# Substitutions in a nanobody designed against a Desulfobacterales antitoxin

The target is the antitoxin subunit of a toxin-antitoxin system from Desulfobacterales.

Target sequence: MSDLIKENFQKILQSLEMIKKRFETIKTPDDFVLSNEGITLLDSISMRLQVVGELLKKIDKHDNTFLNQYPSIEWQQIMRLRDIISHHYDSIDNEIVFDICTNHITKLETAIREILN

Starting nanobody, numbered sequentially: QVQLVESGGGLVQPGGSLRLSCAASGFTFSYYDLGWFRQDPGKEREFVAALKSSGDSTAYADSVKGRFTISRDNAKNTLYLQMNNPKPEDTAVYYCARGFQLFPEDLSTGMNYWGQGTQVTVSS

Backbone model:
Amino acid sequence: MSDLIKENFQKILQSLEMIKKRFETIKTPDDFVLSNEGITLLDSISMRLQVVGELLKKIDKHDNTFLNQYPSIEWQQIMRLRDIISHHYDSIDNEIVFDICTNHITKLETAIREILN
Amino acid sequence: QVQLVESGGGLVQPGGSLRLSCAASGFTFSYYDLGWFRQDPGKEREFVAALKSSGDSTAYADSVKGRFTISRDNAKNTLYLQMNNPKPEDTAVYYCARGFQLFPEDLSTGMNYWGQGTQVTVSS
Repeated sequence: MSDLIKENFQKILQSLEMIKKRFETIKTPDDFVLSNEGITLLDSISMRLQVVGELLKKIDKHDNTFLNQYPSIEWQQIMRLRDIISHHYDSIDNEIVFDICTNHITKLETAIREILN
Repeated sequence: QVQLVESGGGLVQPGGSLRLSCAASGFTFSYYDLGWFRQDPGKEREFVAALKSSGDSTAYADSVKGRFTISRDNAKNTLYLQMNNPKPEDTAVYYCARGFQLFPEDLSTGMNYWGQGTQVTVSS
């Protein structure tokens, strides 16, 4: 595994840890939009999700066969995170952000740690 | 705003046919897994059919295999369920659903947003 690939996966893990910490106080999708604190967390988590997608695009551009070794992960969906978390026309879909944080972040973190091991 | 609006429900005779539609808006339709679920009063929602976002994988409940066909039209942002040879046990409220998965296992799970439903009644 090249140093560039390893470095970008480590940056992805850092972003996933930030997402987990910021998500700790969110219990429902509505918590993201009912207060200024919730809206701030939604924006900050969404920025981290977009960074994760961009770092994966860098890995794939460097070696376009590397991710194919791990077919159990929907890498294209992760690369599309910017588009997935957006409503059309400038808003963030708090429902999908909540779902990603609840159901996918810890699994993705575990899978990336195994890739790096 | 994310919306899933079902239509096409109604009364159908056994052995006939009915096509359900689900109009989607407020999200990039082609990026999501899509499915149909149904619910009888007082029971839990039951999986009927699902289709991967890639369009190359489908799943059906055993009770509807060979009779129902799920399909999507990305240009129209519309999901369909073609119900051929319906039976009285197919009577239910049918829900359109979308889902997002990073770890593909079973298409019958992971749906996280539903429409309001359309009633299908199969008479004798």

Structures and binding outcomes alike come from prediction, and nothing here has been measured.

## Tyrosine 32 to phenylalanine, phenylalanine 100 to leucine

With tyrosine 32 changed to phenylalanine and phenylalanine 100 to leucine, the modelled interface improves greatly. In CDR1, Phe32 gives up the tyrosine's hydrogen bond to the backbone of target Ile84 and packs against that residue and Ile96. In CDR3, Leu100 loses side-chain contact with target Gln77 and His104 but retains Ile84, Ile96, Ile100 and a backbone hydrogen bond to His104. The nonpolar pair may fit this isoleucine patch better, although their contributions cannot be separated. This variant becomes the parent sequence.

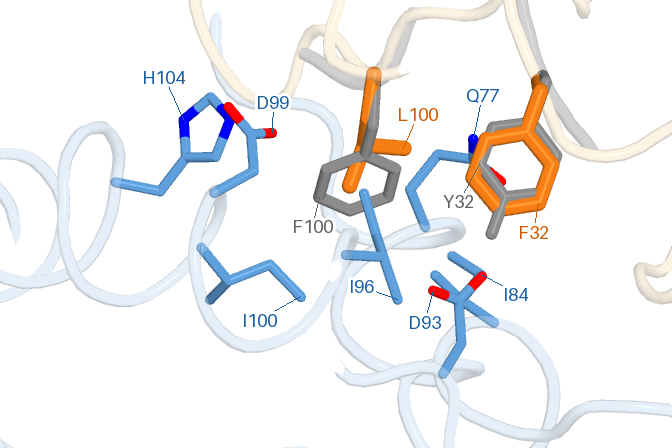
Tyrosine 32 to phenylalanine and phenylalanine 100 to leucine near target Ile84, Ile96 and Ile100, with old side chains gray, new ones orange and target residues blue. The close-ups each come from a single predicted structure, whose polar contacts are dashed; the discussion ignores those that don't recur across predictions.

## Glutamate 105 to tryptophan

Changing glutamate 105 to tryptophan in CDR3 is computed to be unfavorable. The glutamate forms a salt bridge with target Lys107, whereas tryptophan finds no lasting contact, so its bulk apparently does not compensate for the lost charge pair. The parent sequence is retained.

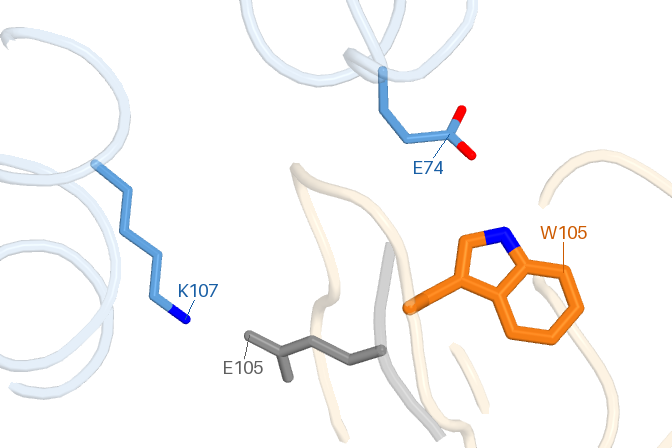
Glutamate 105 to tryptophan, with target Glu74 and Lys107.

## Tyrosine 31 to phenylalanine

Predicted affinity is much lower with tyrosine 31 changed to phenylalanine, and the variant is dropped. Tyr31 in CDR1 packs against target Arg80, Asp83 and Ile84, and its backbone hydrogen-bonds to Gln77. The variant cannot be placed reliably on the target. The hydroxyl may suit these partly charged surroundings, but no specific contact explains so large an effect.

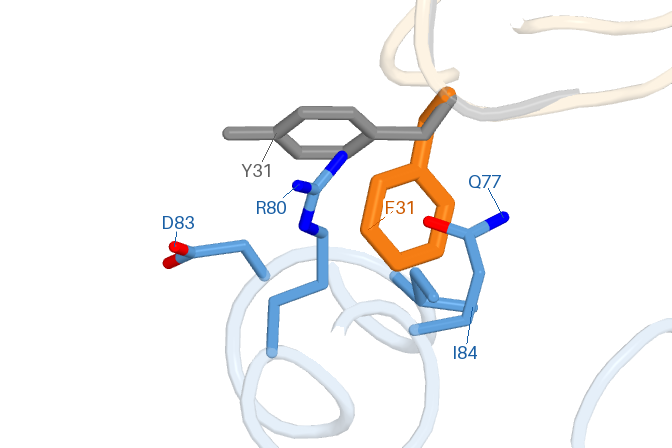
Tyrosine 31 to phenylalanine, overlaid on the parent pose near target Arg80, Asp83 and Ile84.

## Phenylalanine 32 to leucine, leucine 102 to aspartate

Together, phenylalanine 32 to leucine and leucine 102 to aspartate are predicted to destabilize the complex severely, and neither is kept. No dependable binding mode emerges. In the parent, Leu102 of CDR3 rests on target Gln77, Ile78 and His104 and shares a backbone hydrogen bond with Glu74. Aspartate would bring negative charge to a partly nonpolar site beside that glutamate, while Leu32 would offer the isoleucine patch less surface. Either could be responsible.

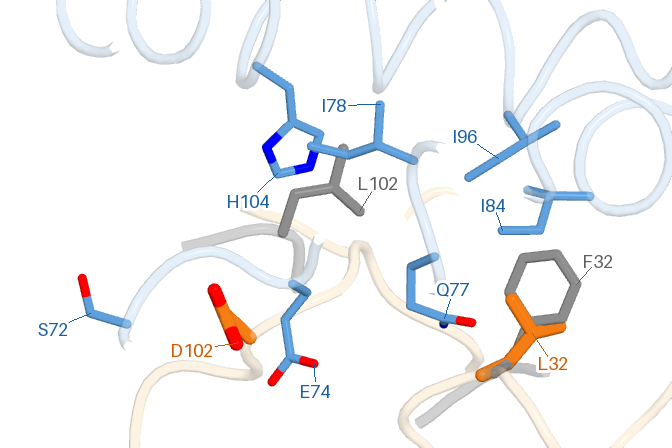
Phenylalanine 32 to leucine and leucine 102 to aspartate, overlaid on the parent pose near target Glu74, Ile78, Ile84 and Ile96.

## Phenylalanine 27 to asparagine, leucine 100 to isoleucine

The variant combining phenylalanine 27 to asparagine with leucine 100 to isoleucine comes out far behind in the prediction and is discarded. Phe27 in CDR1 only grazes target His88, and asparagine adds a hydrogen bond to the backbone of target Ser86. However, the new isoleucine keeps target Ile84 without reaching Ile96 or Ile100, perhaps because it branches closer to the backbone. Binder Gly26 also loses its hydrogen bond to target His87, so both loops may contribute.

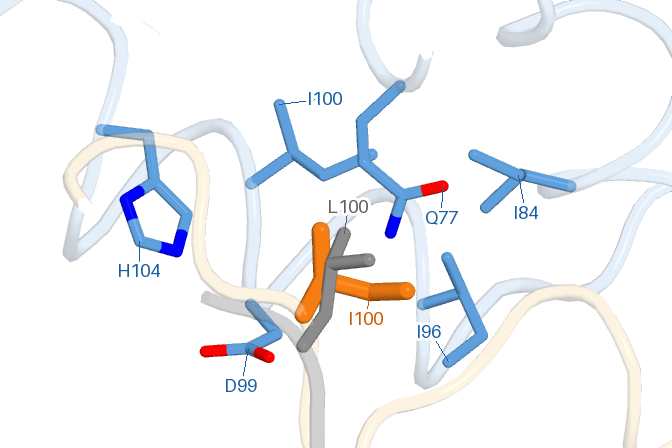
Leucine 100 to isoleucine, with target Ile84, Ile96, Ile100 and His104.

## Tyrosine 31 to arginine, leucine 102 to tyrosine

The modelled interface deteriorates sharply with tyrosine 31 to arginine and leucine 102 to tyrosine, leaving the parent sequence in place. The nanobody's position becomes uncertain, so explanations are tentative. Arg31 would put positive charge near target Arg80, and Tyr102 may be too large for the site at target Ile78.

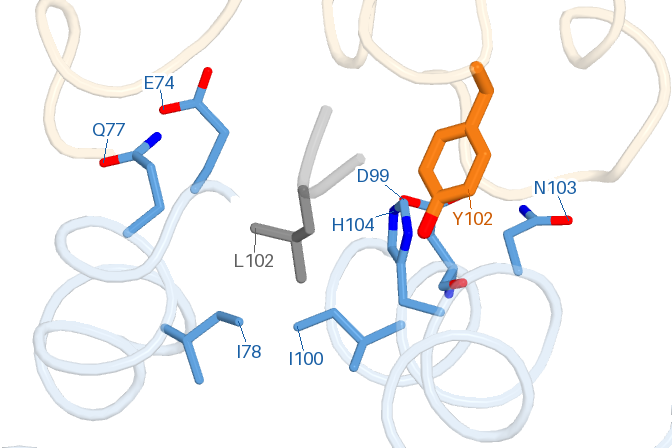
Leucine 102 to tyrosine, overlaid on the parent pose near target Gln77, Ile78 and His104.

## Tyrosine 31 to phenylalanine, lysine 52 to glutamate

Pairing tyrosine 31 to phenylalanine with lysine 52 to glutamate is computed to be highly unfavorable, and neither is adopted. No reliable complex is predicted. Lys52 in CDR2 forms a salt bridge with target Glu74, which glutamate would be expected to repel. Because Phe31 alone already has this outcome, the cost of the charge reversal is unknown.

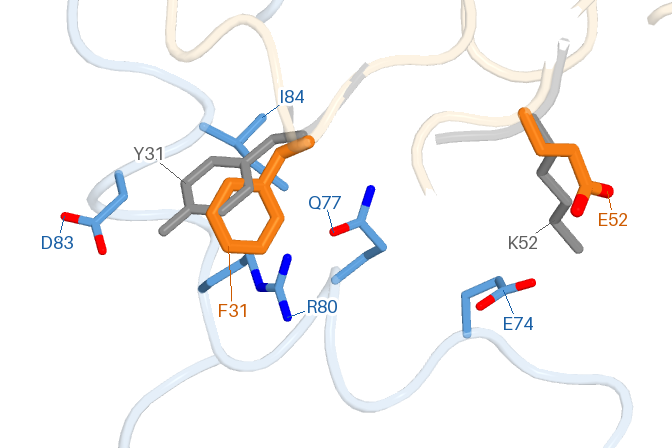
Tyrosine 31 to phenylalanine and lysine 52 to glutamate, overlaid on the parent pose near target Glu74, Arg80 and Asp83.

## Serine 53 to leucine

Serine 53 to leucine, in CDR2, gives much lower predicted affinity and is not retained. Serine brushes target Gln77, and leucine makes only marginal contact with Gln77 and Arg80. Among other shifts, neighboring Lys52 loses its salt bridge to target Glu74. The larger side chain may therefore disturb the loop while gaining little packing.

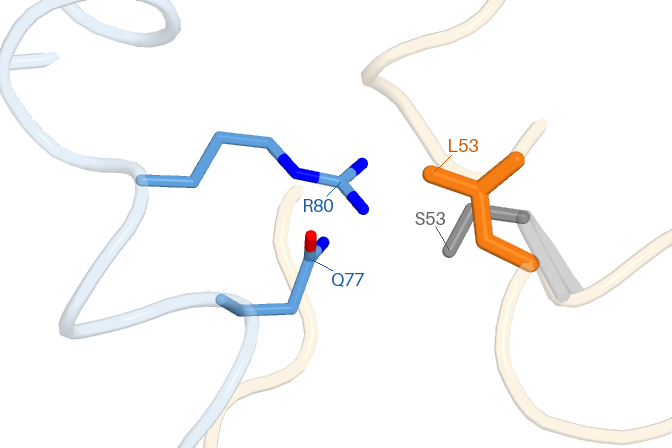
Serine 53 to leucine, with target Gln77 and Arg80.

## Phenylalanine 103 to valine

Replacing phenylalanine 103 with valine is predicted to destabilize the complex strongly, so the parent sequence stands. This CDR3 ring packs against target Ile73, His104, Lys107 and Leu108. Valine is probably too short to span that surface, and the variant has no well-defined placement.

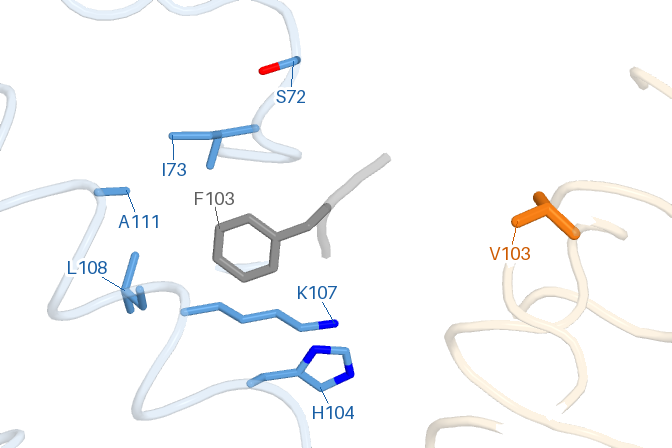
Phenylalanine 103 to valine, overlaid on the parent pose near target Ile73, Lys107 and Leu108.

## Proline 104 to lysine

Proline 104 to lysine, in CDR3, comes out ahead in the prediction. Proline simply packs against target Ser72. Lysine keeps that contact, adds packing on Glu74, hydrogen-bonds to the backbone of Pro71 and forms a backbone-to-backbone hydrogen bond with Ser72. Unlike proline, it has backbone and side-chain donors to offer this target loop, which plausibly explains the gain. Binder Asn112 also recovers a hydrogen bond to target Asp99. This variant is the new parent sequence.

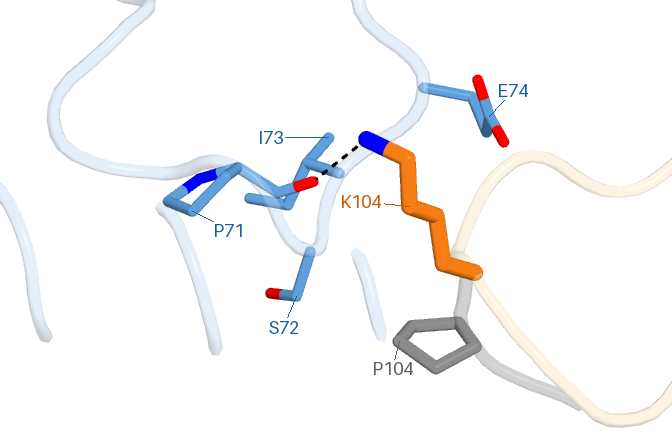
Proline 104 to lysine, with target Pro71, Ser72 and Glu74.

## Phenylalanine 103 to valine on the Lys104 parent

On the new parent, phenylalanine 103 to valine leaves predicted affinity essentially unchanged and is not carried forward. Valine retains target Lys107 but loses Ile73, Leu108 and Ala111. The contrast with the earlier result suggests that binder Lys104 now secures the loop, making the ring less necessary.

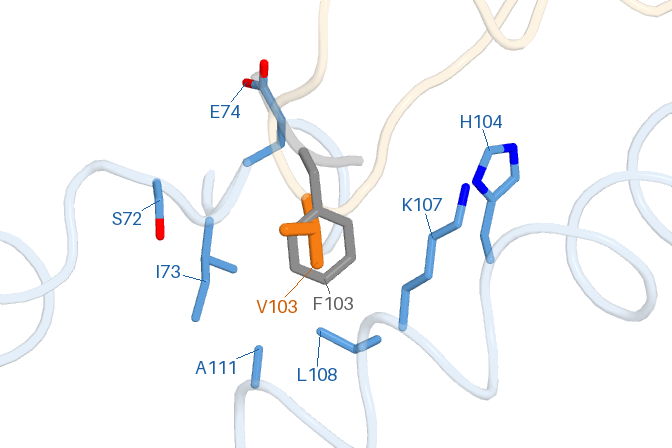
Phenylalanine 103 to valine, with target Ile73, Lys107, Leu108 and Ala111.

## Glutamine 101 to serine, phenylalanine 103 to valine

When glutamine 101 to serine accompanies phenylalanine 103 to valine, the modelled interface deteriorates, and the pair is set aside. Val103 again packs only on target Lys107, while either residue at position 101 lightly touches target Glu74, Gln77 and His104. Since valine alone is neutral on this parent, serine is the likelier cause.

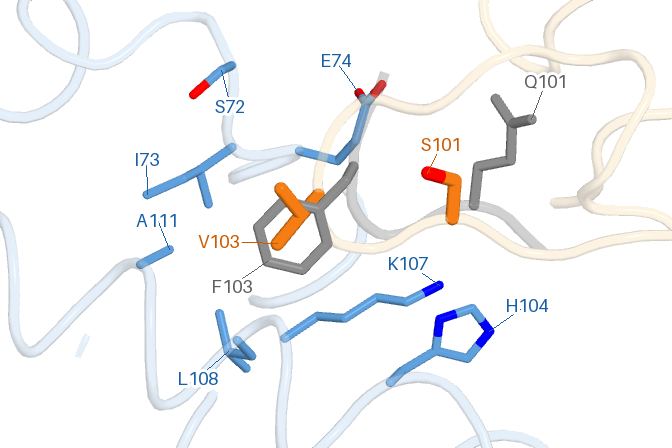
Glutamine 101 to serine and phenylalanine 103 to valine, with target Glu74, His104 and Lys107.

## Glutamine 101 to serine

Alone, glutamine 101 to serine is also computed to be unfavorable, and the parent keeps glutamine. The residue's faint contacts are unchanged and do not explain the result. Elsewhere, binder Gly26 loses target His87, binder Tyr113 leaves target Glu95, and the salt bridge to target Lys107 passes from Glu105 to Asp106. Glutamine may help shape CDR3.

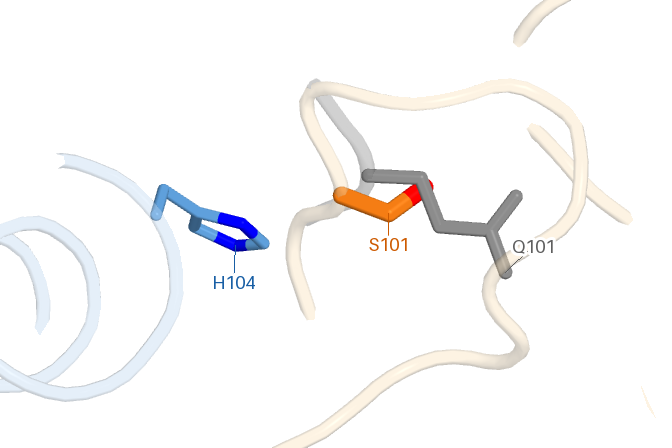
Glutamine 101 to serine, with target His104.

## Phenylalanine 32 to isoleucine, arginine 98 to asparagine

Predicted affinity is far lower with phenylalanine 32 to isoleucine and arginine 98 to asparagine, and both are rejected. Ile32 retains target Ile96 but loses Ile84. At the base of CDR3, the short, neutral Asn98 has no steady partner in place of arginine's salt bridge to target Asp93. Both losses could matter.

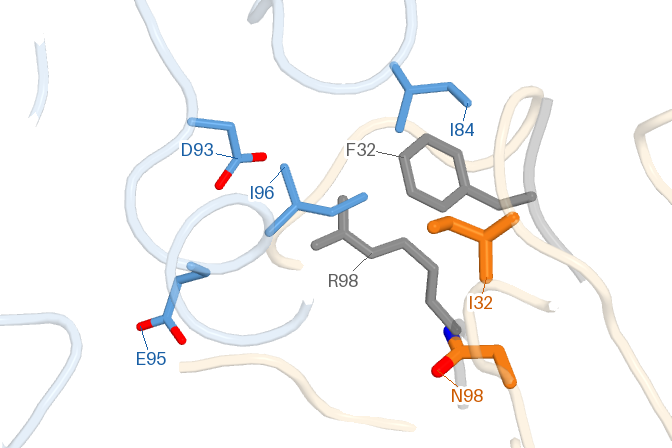
Phenylalanine 32 to isoleucine and arginine 98 to asparagine, with target Ile84, Asp93 and Ile96.

## Arginine 98 to methionine

Arginine 98 to methionine falls well behind in the prediction and is not kept. Methionine preserves much of the length but forms no persistent contact, and the salt bridge to target Asp93 disappears. This single substitution suggests that the position needs its positive charge.

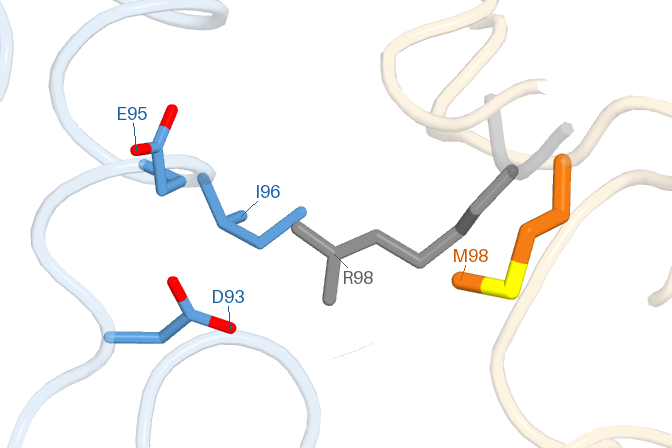
Arginine 98 to methionine, with target Asp93, Glu95 and Ile96.

## Phenylalanine 27 to asparagine, tyrosine 31 to tryptophan

Combining phenylalanine 27 to asparagine with tyrosine 31 to tryptophan is predicted to destabilize the complex greatly, so the parent sequence remains. Trp31 reproduces the tyrosine's contacts, and Asn27 hydrogen-bonds to the backbone of target Ile84 and Ser86. Yet binder Gly26, Arg98 and Leu100 lose target His87, Asp93 and Ile96, respectively. A shift in CDR1 may disrupt these contacts, though neither substitution can be singled out.

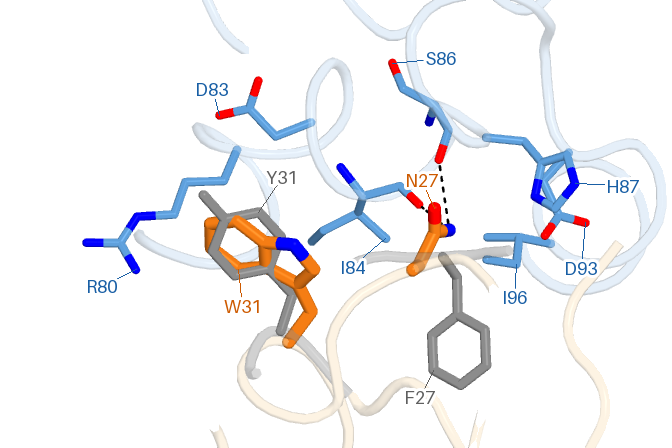
Phenylalanine 27 to asparagine and tyrosine 31 to tryptophan, with target Arg80, Ile84, Ser86 and His87.

## Tyrosine 31 to phenylalanine, phenylalanine 103 to tyrosine

With tyrosine 31 to phenylalanine and phenylalanine 103 to tyrosine, the modelled interface deteriorates severely, and the variant is discarded. Its placement is unreliable, as with every variant carrying Phe31. Tyr103 would add a hydroxyl near nonpolar target Ile73 and Leu108, but its own effect is unresolved.

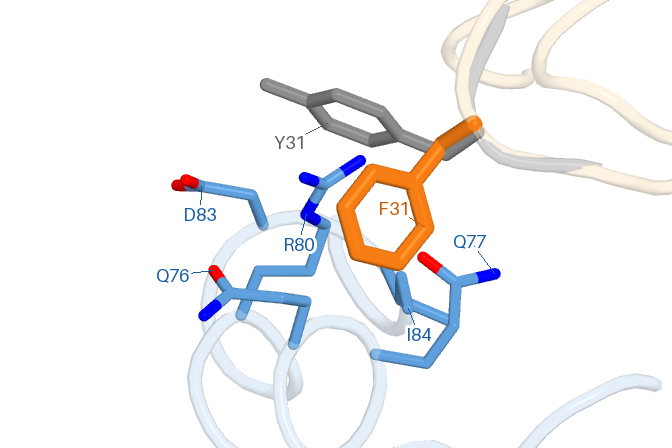
Tyrosine 31 to phenylalanine, overlaid on the parent pose near target Arg80, Asp83 and Ile84.

## Final design and target preferences

The best design carries tyrosine 32 to phenylalanine, phenylalanine 100 to leucine and proline 104 to lysine. It comes out far ahead of the start in the prediction, with a confidently modelled interface.

Final sequence: QVQLVESGGGLVQPGGSLRLSCAASGFTFSYFDLGWFRQDPGKEREFVAALKSSGDSTAYADSVKGRFTISRDNAKNTLYLQMNNPKPEDTAVYYCARGLQLFKEDLSTGMNYWGQGTQVTVSS

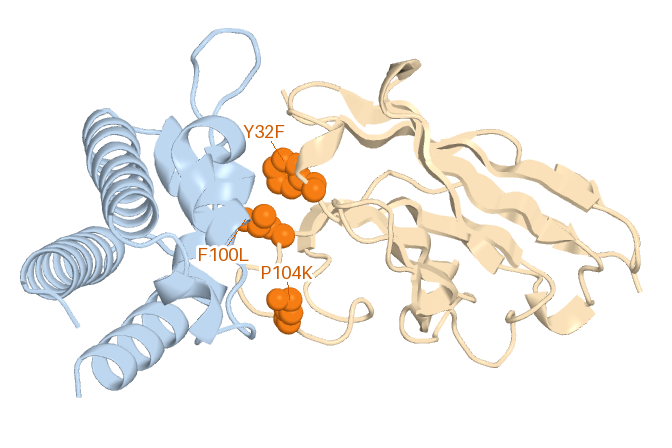
The final complex, with the target pale blue, the nanobody pale orange and the side chains that differ from the start as orange spheres.

The predictions favor a nonpolar center, with binder Phe32 and Leu100 covering target Ile84, Ile96 and Ile100, and binder Leu102 on target Ile78. Binder Tyr31 is preferred against target Arg80 and Asp83. Lysine at binder position 104 supplies hydrogen bonds to the target loop at Pro71 and Ser72, and with it present, position 103 accepts valine as well as phenylalanine.

Around this center, the predictions favor complementary charges: binder Arg98 for target Asp93, binder Glu105 for target Lys107 and, less certainly, binder Lys52 for target Glu74. They argue against neutralizing position 98, placing tryptophan at 105, removing the hydroxyl of Tyr31, enlarging Ser53 to leucine or shortening Gln101 to serine. Asparagine at 27 and isoleucine at 32 or 100 also appear unfavorable in the predictions, although they occur only alongside other substitutions.